Minibinder variants against pantothenate synthetase

The target was pantothenate synthetase from Actinomycetes.

Target sequence: MGVPRVLTTVRAFRAALRQRVDQLPAQQPLVSLVPTMGALHSGHAALLKAARASGDLLAASVFVNPLQFNDAEDYRHYPRQLEQDLELLAEHEVDLVFAPALEEMYPDYPQGPLVRVATGALGRRWEGKSRPGHFDGVATVVTKLFTIMAPPAPARLEAWFGAKDAEQVAVIRRMVADLHLPVGIRTVPTVRDENGLALSSRNQRLGPEDYDAALHLNRALSALAARAESGRALDVPGLRAELAQAKGLELDYLVVADPLSLEELRPGRGALGEDGVLRDPRGGNAASFSSEAGESGGILAAVRSEAPAALALIAARVGPVRLIDNMELRTPSDAPRSQPLPRD

Starting binder sequence: MKKLSVVFVFDEEKSEEEREAVADDIIKLFKEKGFDYSKEDFHGGIMIVISNPENGKYRFIIIIRADSIFVIFRDEEFKKELKEIAEKFGAKEE

This is the structural model for those sequences.
């Protein structure tokens, strides 16, 4: 058991990855990747722990991506704690660390990169609306990291993200599908306290009354999840009305969205029936998802089969803090019939 | 909590030449003990990685900056020797 090998160039990283993968006994070794911007904390530790248990080889990246910042001063002042980050990575037995300088990733920054990944309408919904260009910057750097850190066949790549960032996960899942990237996307569940509140450093700023108000976020999400699982109408308008009356809470949005487009589901559209009941789009309506693309629509069908029926998203201001949370919604027809999806 | 690092803080900032001298002493220590090493630029600092040639395991990461020496390790073997080198150049364990 040793410390991680740290590599600062694309060439050096690819050479080290090939060498290590070739020495693994598995016929199809799995490389698990945890992409990070550094400044690592307990949330990253959870990702590293899950990734360590899953893959034959564990890699991490440490790179502060200027493309996903809206403000150059925020980028300049973002913490750079490479030594402390390496300590946490060593603690979790990371094998390889890719820690490039800005010029290695973007040699002509700020004019470049000239070629970028655009997320379109997907990256402008919900949190993307208040952070213009943010998800394009995420998609661009993550695509670069996936292509840099991909092992040679027959090895496989998977990447780990926190479920707390559900909109980012949705963007990345769709990017992988749309660009045919041979990468499995994995998530670590959101950590919650005993009352269901998602753990966040922002929670320290909540006094007792603010904390009680914050619990409305999880209660609304849990109600939607229970209604979905029991085949009842979701009644999002009713929940919005309840939240509007909640003392100490200013709702920004509560939405149930399609996990592939982040479009709000409305009665009679997609997985949401005219009666407000969420139904599994894979079950009784699998043909409707493939009819427009024939066999070429198989990639979207595969992504759909891995996705939840819907994604519930909430944002609200509680006292001095703006909180966000989410929950995947599952239906009664989500019985376990899992078959491994084809790797592309 | 398991300690995986130690920091030695210089009494005054070290020049590039002085940092190279620190690196040379560290490399000499571990070469004399039969370890392999690598040395490279690391975000404006000097990074030295020490590995055991018999099993290929990396033992230490040492990062030398103008203000400090940072060491990541899996065990405390050679910590005294590293401390002696750091003290030679005016550093104290934080």
């Amino acid at each position: 058991m040793g410390v991680p090998r740290v590599l600062t160039t694309v060439r050096a990283f690819r050479a080290a990855l090939r060498q290590r993968v070739d020495q693994l006994p598995a016929q199809q070794p799995l490389v698990s990747l945890v992409p990070t911007m550094g400044a690592l904390h307990s949330g990253h530790a959870a990702l590293l722990k899950a990734a360590r248990a899953s893959g034959d080889l564990l890699a991490a990246s440490v790179f502060v991506n200027p493309l996903q910042f809206n403000d150059a001063e925020d980028y300049r002042h973002y913490p750079r704690q490479l030594e402390q980050d390496l300590e946490l990575l060593a603690e979790h037995e990371v094998d390889l660390v890719f820690a490039p300088a800005l010029e290695e990733m973007y040699p002509d920054y700020p004019q470049g990169p000239l070629v970028r990944v655009a997320t379109g309408a997907l990256g402008r919904r919900w949190e993307g609306k208040s952070r213009p260009g943010h998800f394009d910057g995420v998609a661009t750097v993550v695509t670069k990291l996936f292509t840099i850190m991909a092992p040679p066949a027959p090895a496989r790549l998977e990447a780990w993200f926190g479920a707390k960032d559900a909109e980012q996960v949705a963007v990345i899942r769709r990017m992988v599908a749309d660009l045919h990237l041979p990468v499995g996307i994995r998530t670590v569940p959101t950590v919650r306290d005993e009352n269901g509140l998602a753990l966040s450093s922002r929670n320290q700023r909540l006094g007792p009354e603010d904390y009680d108000a914050a619990l409305h976020l999880n209660r609304a999400l849990s109600a939607l999840a229970a209604r979905a699982e029991s085949g009842r109408a979701l009644d999002v308008p009713g929940l919005r009305a309840e939240l509007a009356q909640a003392k100490g809470l200013e709702l920004d949005y509560l939405v149930v969205a399609d996990p592939l487009s982040l479009e709000e589901l409305r009665p009679g559209r997609g997985a949401l029936g005219e009666d407000g009941v969420l139904r599994d789009p894979r079950g009784g309506n699998a043909a409707s998802f493939s009819s427009e693309a024939g066999e070429s629509g198989g990639i979207l069908a595969a992504v759909r089969s891995e996705a939840p029926a819907a994604l519930a998203l909430i944002a609200a201001r509680v006292g001095p803090v703006r909180l966000i949370d989410n929950m995947e919604l599952r239906t009664p027809s989500d019985a376990p019939r899992s078959q491994p999806l084809p790797r592309d | 909590m398991k300690k995986l690092s130690v920091v030695f803080v210089f009494d005054e900032e070290k020049s590039e030449e002085e940092r190279e001298a620190v690196a040379d002493d560290i490399i000499k220590l571990f070469k004399e003990k039969g370890f392999d090493y690598s040395k490279e630029d690391f975000h404006g600092g000097i990074m030295i990685v020490i590995s055991n040639p018999e099993n290929g395991k990396y033992r230490f990461i040492i990062i030398i900056r103008a203000d400090s020496i940072f060491v990541i390790f899996r065990d405390e073997e050679f910590k005294k020797e590293l401390k002696e080198i750091a003290e030679k150049f005016g550093a104290k364990e934080e």

All structures and changes in binding described here were predicted by computation, and none was measured experimentally.

The first candidate carried Arg59→Ala in strand 4 of the binder, and it ranked lower than the starting design, which remained the reference. Arg59 had only grazed target Val3, yet the alanine variant could not be placed reliably on the target. So marginal a contact did not explain the loss.

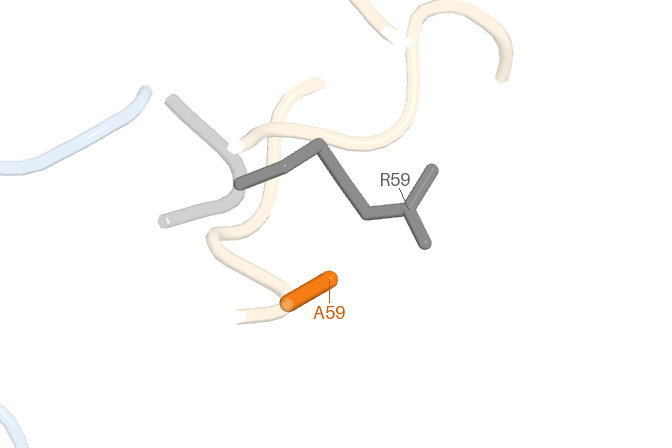
Arg59→Ala, with no target residue near enough to draw; close-ups show the old side chain in gray, the new one in orange and target residues in blue. These views use one predicted model apiece and draw its polar contacts as dashes; some don't hold up in repeat predictions, and the text doesn't count them.

Phe42→Asn, in binder strand 2, was computed to be strongly unfavorable. The phenylalanine had rested against target Thr8, Leu82 and Leu86, and with asparagine no dependable binding arrangement emerged. A small polar amide was probably a poor substitute for an aromatic ring on this largely hydrophobic patch.

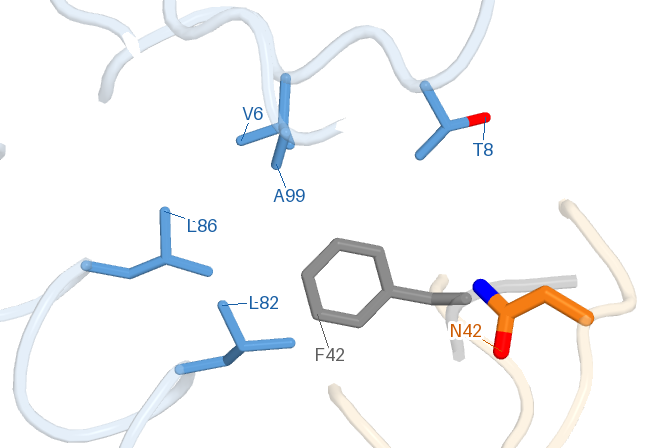
Phe42→Asn overlaid on the reference pose, with target Val6, Thr8, Leu82, Leu86 and Ala99.

With Ile63→Arg in strand 4, predicted binding was greatly reduced. Ile63 had packed against Glu83 in a target helix, whereas the variant's position on the target was uncertain. Although arginine can pair with glutamate, binder Arg65 already formed a salt bridge with Glu83, and a second long, positive side chain may have crowded that pair.

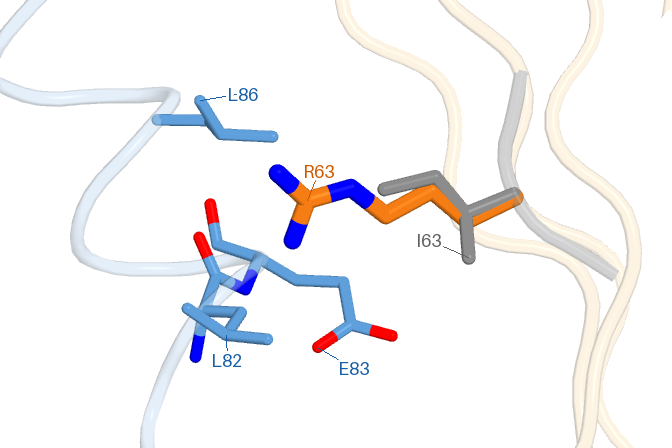
Ile63→Arg overlaid on the reference pose, beside target Leu82, Glu83 and Leu86.

The strand 2 mutation Glu40→Val ranked far below the reference. Glu40 had made only glancing contact with target Val6 and Thr8, and the valine variant gave no trustworthy model of the complex. The contacts offered no clear reason for so large an effect.

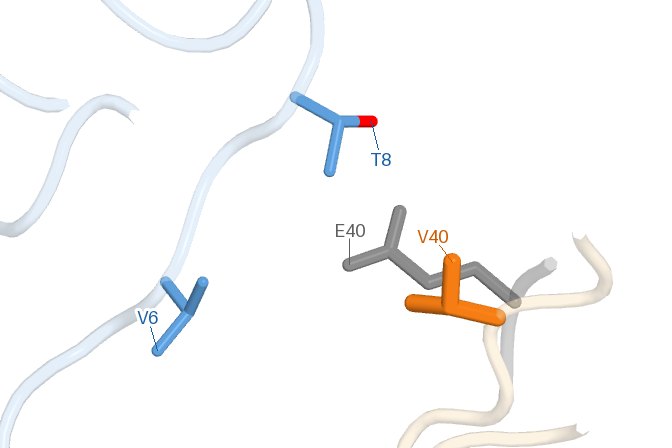
Glu40→Val superimposed on the reference pose, near target Val6 and Thr8.

Ile61→Leu, in strand 4, improved predicted binding, and this candidate became the reference. Isoleucine had lain against target Val3 and Pro4, while leucine met target Val6 instead. Elsewhere, binder Arg65 gained packing against target Glu83, and binder Ile72 against target Val3. Moving the branch point one carbon outward kept the side chain's size and hydrophobicity, so the gain probably came from a better fit to the target's N-terminal segment.

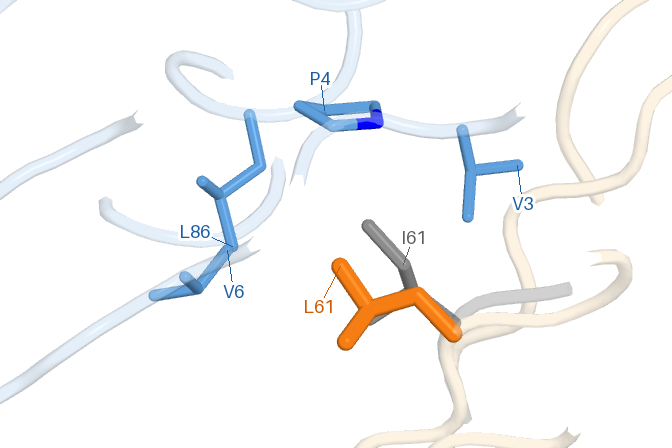
Ile61→Leu with target Val3, Pro4, Val6 and Leu86.

On that background, Phe42→Leu made the modelled interaction much weaker. In the reference, the ring touched target Val6, Thr8, Leu82, Leu86 and Ala99, but the leucine variant had no well-defined placement. Taken with the asparagine result, this suggested that hydrophobicity alone was insufficient, and that a broad ring was needed to reach from the target's N-terminal segment across to its helix.

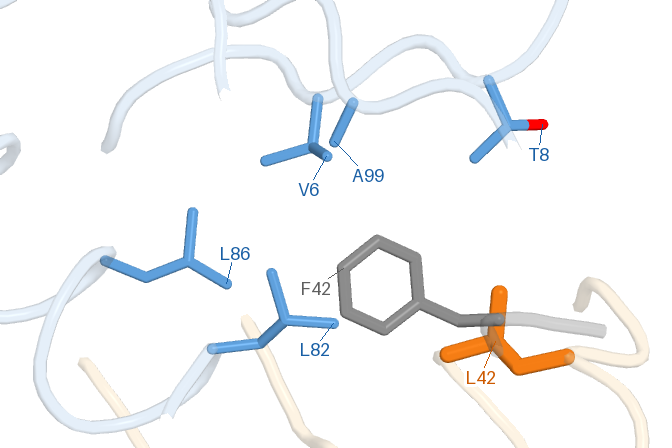
Phe42→Leu overlaid on the reference pose, among target Val6, Thr8, Leu82, Leu86 and Ala99.

Lys2→Val, in the loop at the binder's N terminus, was predicted to be highly deleterious. Lysine had just brushed target Met1, and valine made no persistent contact with the target. This small difference at the interface left the size of the drop unexplained.

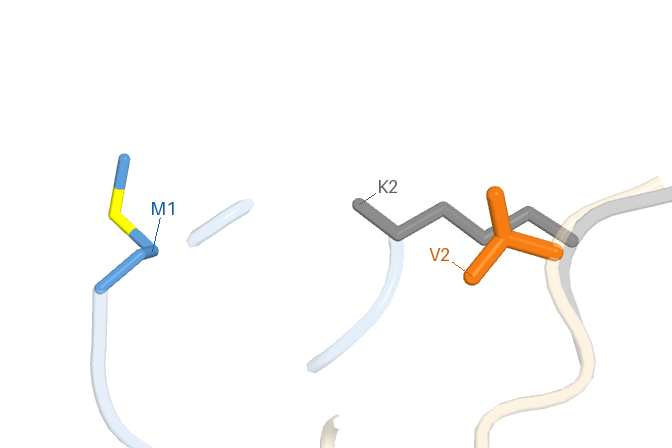
Binder Lys2→Val and target Met1.

The candidate with His43→Met, in the loop after strand 2, ranked much lower. Histidine had packed against target Leu82 and Ala101 and hydrogen-bonded to the backbone of target Ala99, while methionine held no lasting contact. Binder Phe42 also lost target Leu86, and binder Ile63 and Arg65 lost their packing against target Glu83. New contacts from binder Val49, Tyr58 and Arg74 to target Arg5, Leu96 and Val3, respectively, did not compensate. The polar ring may have anchored this edge of the interface in a way that a flexible thioether could not.

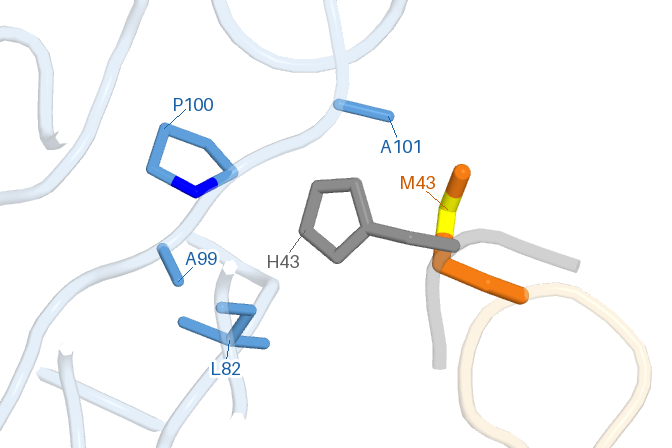
His43→Met with target Leu82, Ala99, Pro100 and Ala101.

Lys2→Phe left predicted binding essentially unchanged and was not carried forward. The faint contact between lysine and target Met1 gave way to no consistent contact from phenylalanine, although binder Leu4 now packed against that methionine. The positive charge at position 2 thus appeared dispensable, and the penalty for valine may have reflected its short, β-branched shape.

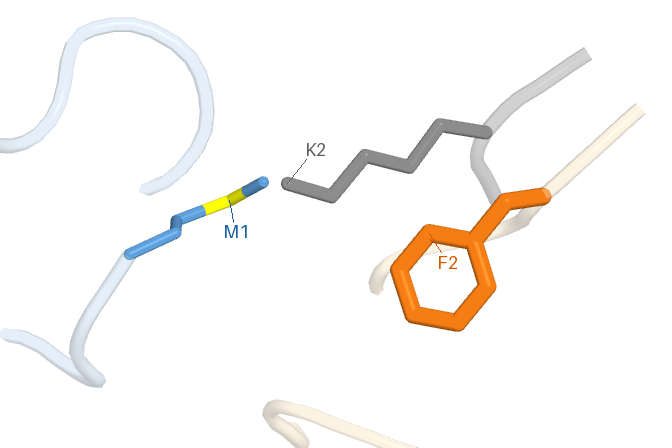
Binder Lys2→Phe and target Met1.

Arg65→Tyr, in strand 4, sharply reduced predicted binding. Arginine had both lain against target Glu83 and formed a salt bridge with it, and the tyrosine variant could not be positioned with confidence. Tyrosine can donate a hydrogen bond but has no positive charge, so loss of the ion pair was a likely cause.

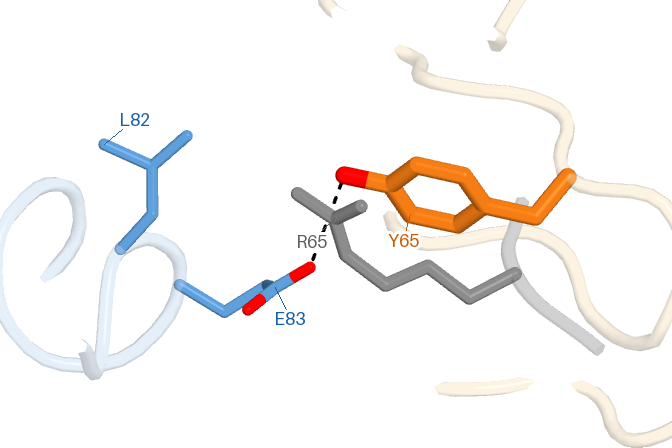
Arg65→Tyr beside target Leu82 and Glu83.

In strand 5, Phe70→Asn was computed to be very unfavorable. The ring had packed against target Glu83, and with asparagine the arrangement of the complex was unresolved. Glutamate has a nonpolar stretch below its charged tip, which a large ring could plausibly cover better than a short amide.

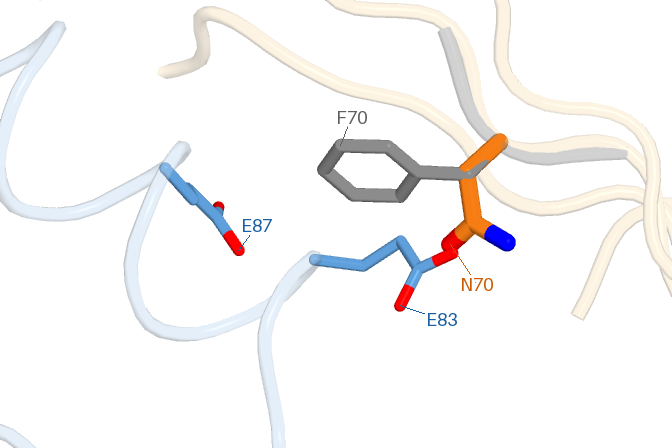
Phe70→Asn superimposed on the reference pose, with target Glu83 and Glu87.

The modelled interaction became far weaker with Arg65→Met. In place of arginine's packing and salt bridge with target Glu83, there was no reliable pose to inspect. Methionine preserved much of the length and flexibility but none of the charge. Both it and tyrosine therefore pointed to the charged guanidinium group as the important feature here.

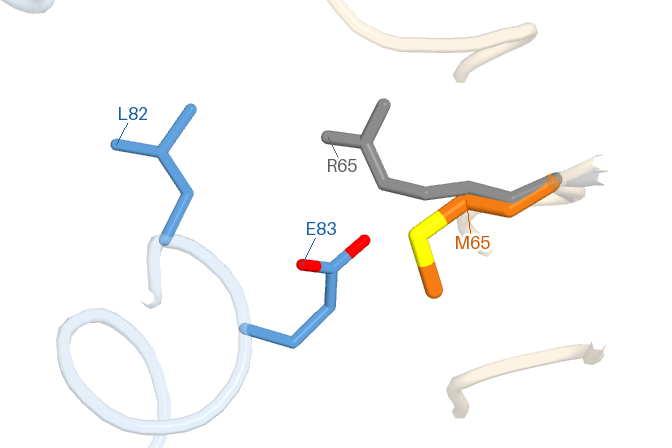
Arg65→Met overlaid on the reference pose, beside target Leu82 and Glu83.

Met47→Arg, in strand 3, ranked far lower than the reference. Methionine had sat against target Val6, while the arginine variant found no convincing placement. The mutation probably put a charge next to a nonpolar surface, where it would have had to shed water without a suitable partner.

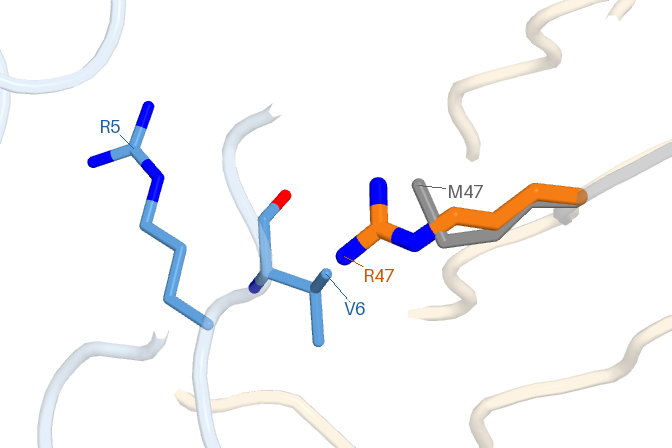
Met47→Arg superimposed on the reference pose, with target Arg5 and Val6.

Tyr58→Val, in the loop before strand 4, was predicted to be beneficial and joined Leu61 in the new reference. Tyrosine had packed against target Val3 and Arg5, with a backbone-to-backbone hydrogen bond to Val3 and another hydrogen bond to Arg5. Valine kept the packing with both residues but neither bond. The contacts alone did not explain the gain, though a compact side chain may have sat more easily against this stretch of the target.

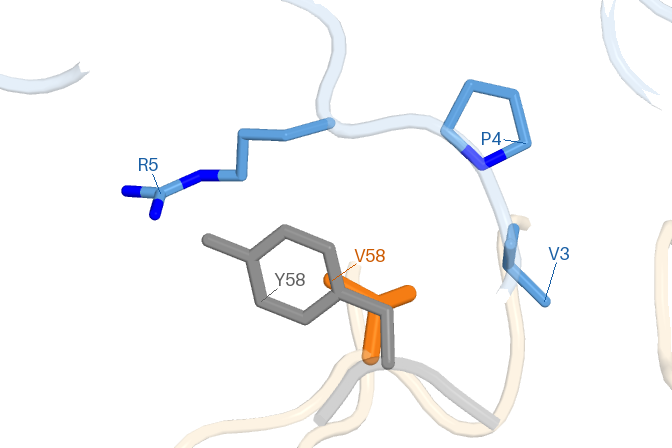
Tyr58→Val with target Val3, Pro4 and Arg5.

With Val49→His in strand 3, predicted binding was greatly improved, and the candidate replaced the reference. Valine had made no sustained contact with the target. Histidine reached target Arg5 and Val6, packing against both and hydrogen-bonding to the Val6 backbone. The backbone of binder Gly56 also gained a hydrogen bond to target Arg5, while binder Arg74 lost its packing against target Gly2. The longer side chain likely helped by closing a gap and supplying a polar partner for the target's main chain.

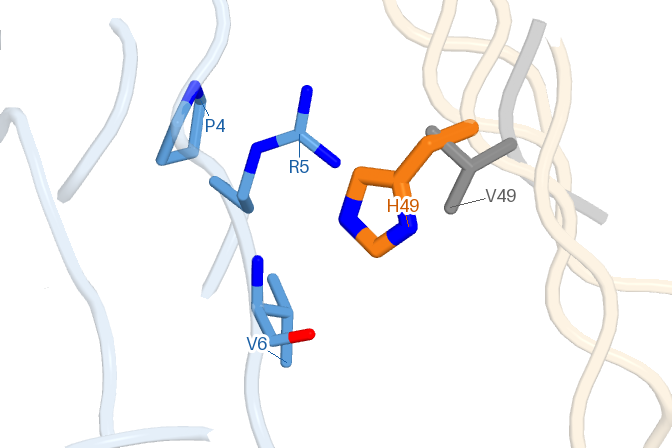
Val49→His with target Pro4, Arg5 and Val6.

The loop mutation Gly56→Tyr was predicted to be neutral, so the reference kept glycine. The glycine backbone had hydrogen-bonded to target Arg5, whereas tyrosine only skimmed target Arg5 and Gln23. Either that bond contributed little or the light new contacts offset its loss.

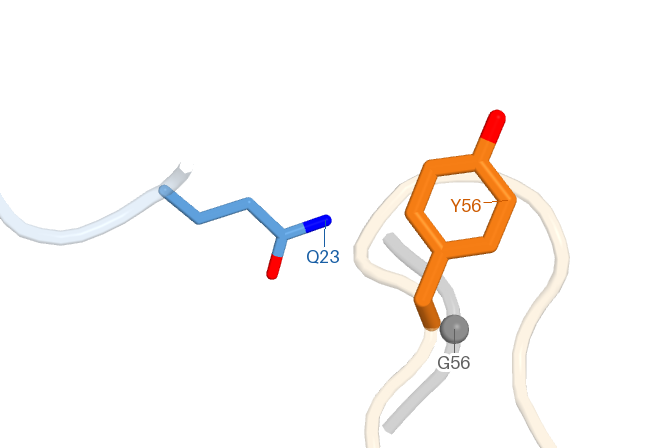
Gly56→Tyr near target Gln23.

His49→Phe made the modelled interaction much weaker and was not retained. Phenylalanine still packed against target Arg5 and Val6 but could not form histidine's hydrogen bond to the Val6 backbone. Binder Gly56 also lost its hydrogen bond to target Arg5, and binder Val58 and Leu61 lost their packing against target Arg5 and Val6, respectively. Since both valine and phenylalanine ranked far below histidine, its advantage seemed to depend on a hydrogen-bonding ring nitrogen, which may also have held the neighboring contacts in register.

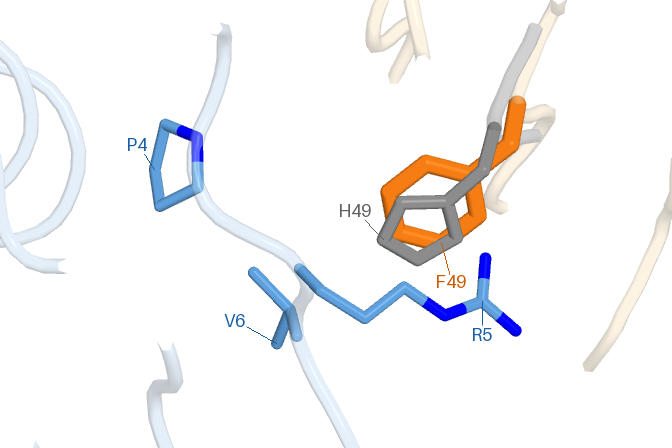
His49→Phe with target Pro4, Arg5 and Val6.

The best design overall combined Ile61→Leu, Tyr58→Val and Val49→His. It ranked far higher than the starting design, and its interface was predicted with confidence.

Final binder sequence: MKKLSVVFVFDEEKSEEEREAVADDIIKLFKEKGFDYSKEDFHGGIMIHISNPENGKVRFLIIIRADSIFVIFRDEEFKKELKEIAEKFGAKEE

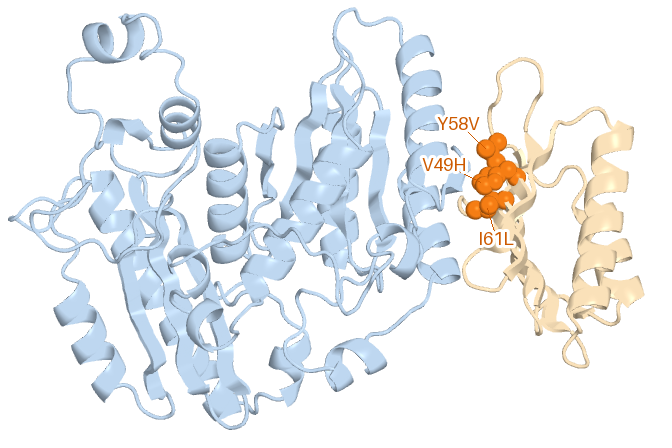
The whole final complex, with the target in pale blue, the binder in pale orange and the side chains that differ from the start as orange spheres.

The predictions favored a binder whose strands and loops engaged both the target's N-terminal segment and the helix carrying Leu82 to Ala90. Along target Val3 to Val6, they preferred histidine at binder position 49, for packing combined with a backbone hydrogen bond, surrounded by the nonpolar Met47, Val58 and Leu61. Between the two target regions, they favored a broad aromatic ring at binder position 42, with His43 beside it bonding to the backbone of target Ala99. Around target Glu83, the preferred arrangement was a positive charge from binder Arg65 and nonpolar packing from Ile63 and Phe70. Binder Ser5, Ile72 and Arg74 also contacted the target but were not varied.

The predictions disfavored replacing the rings at binder positions 42 and 70 with smaller side chains, exchanging either interface histidine for a nonpolar residue, removing the charge at 65, or putting arginine at the packing positions 47 and 63. Positions with little target contact were not necessarily free to change: phenylalanine at 2 and tyrosine at 56 were tolerated, but valine at 2 or 40 and alanine at 59 all reduced predicted binding.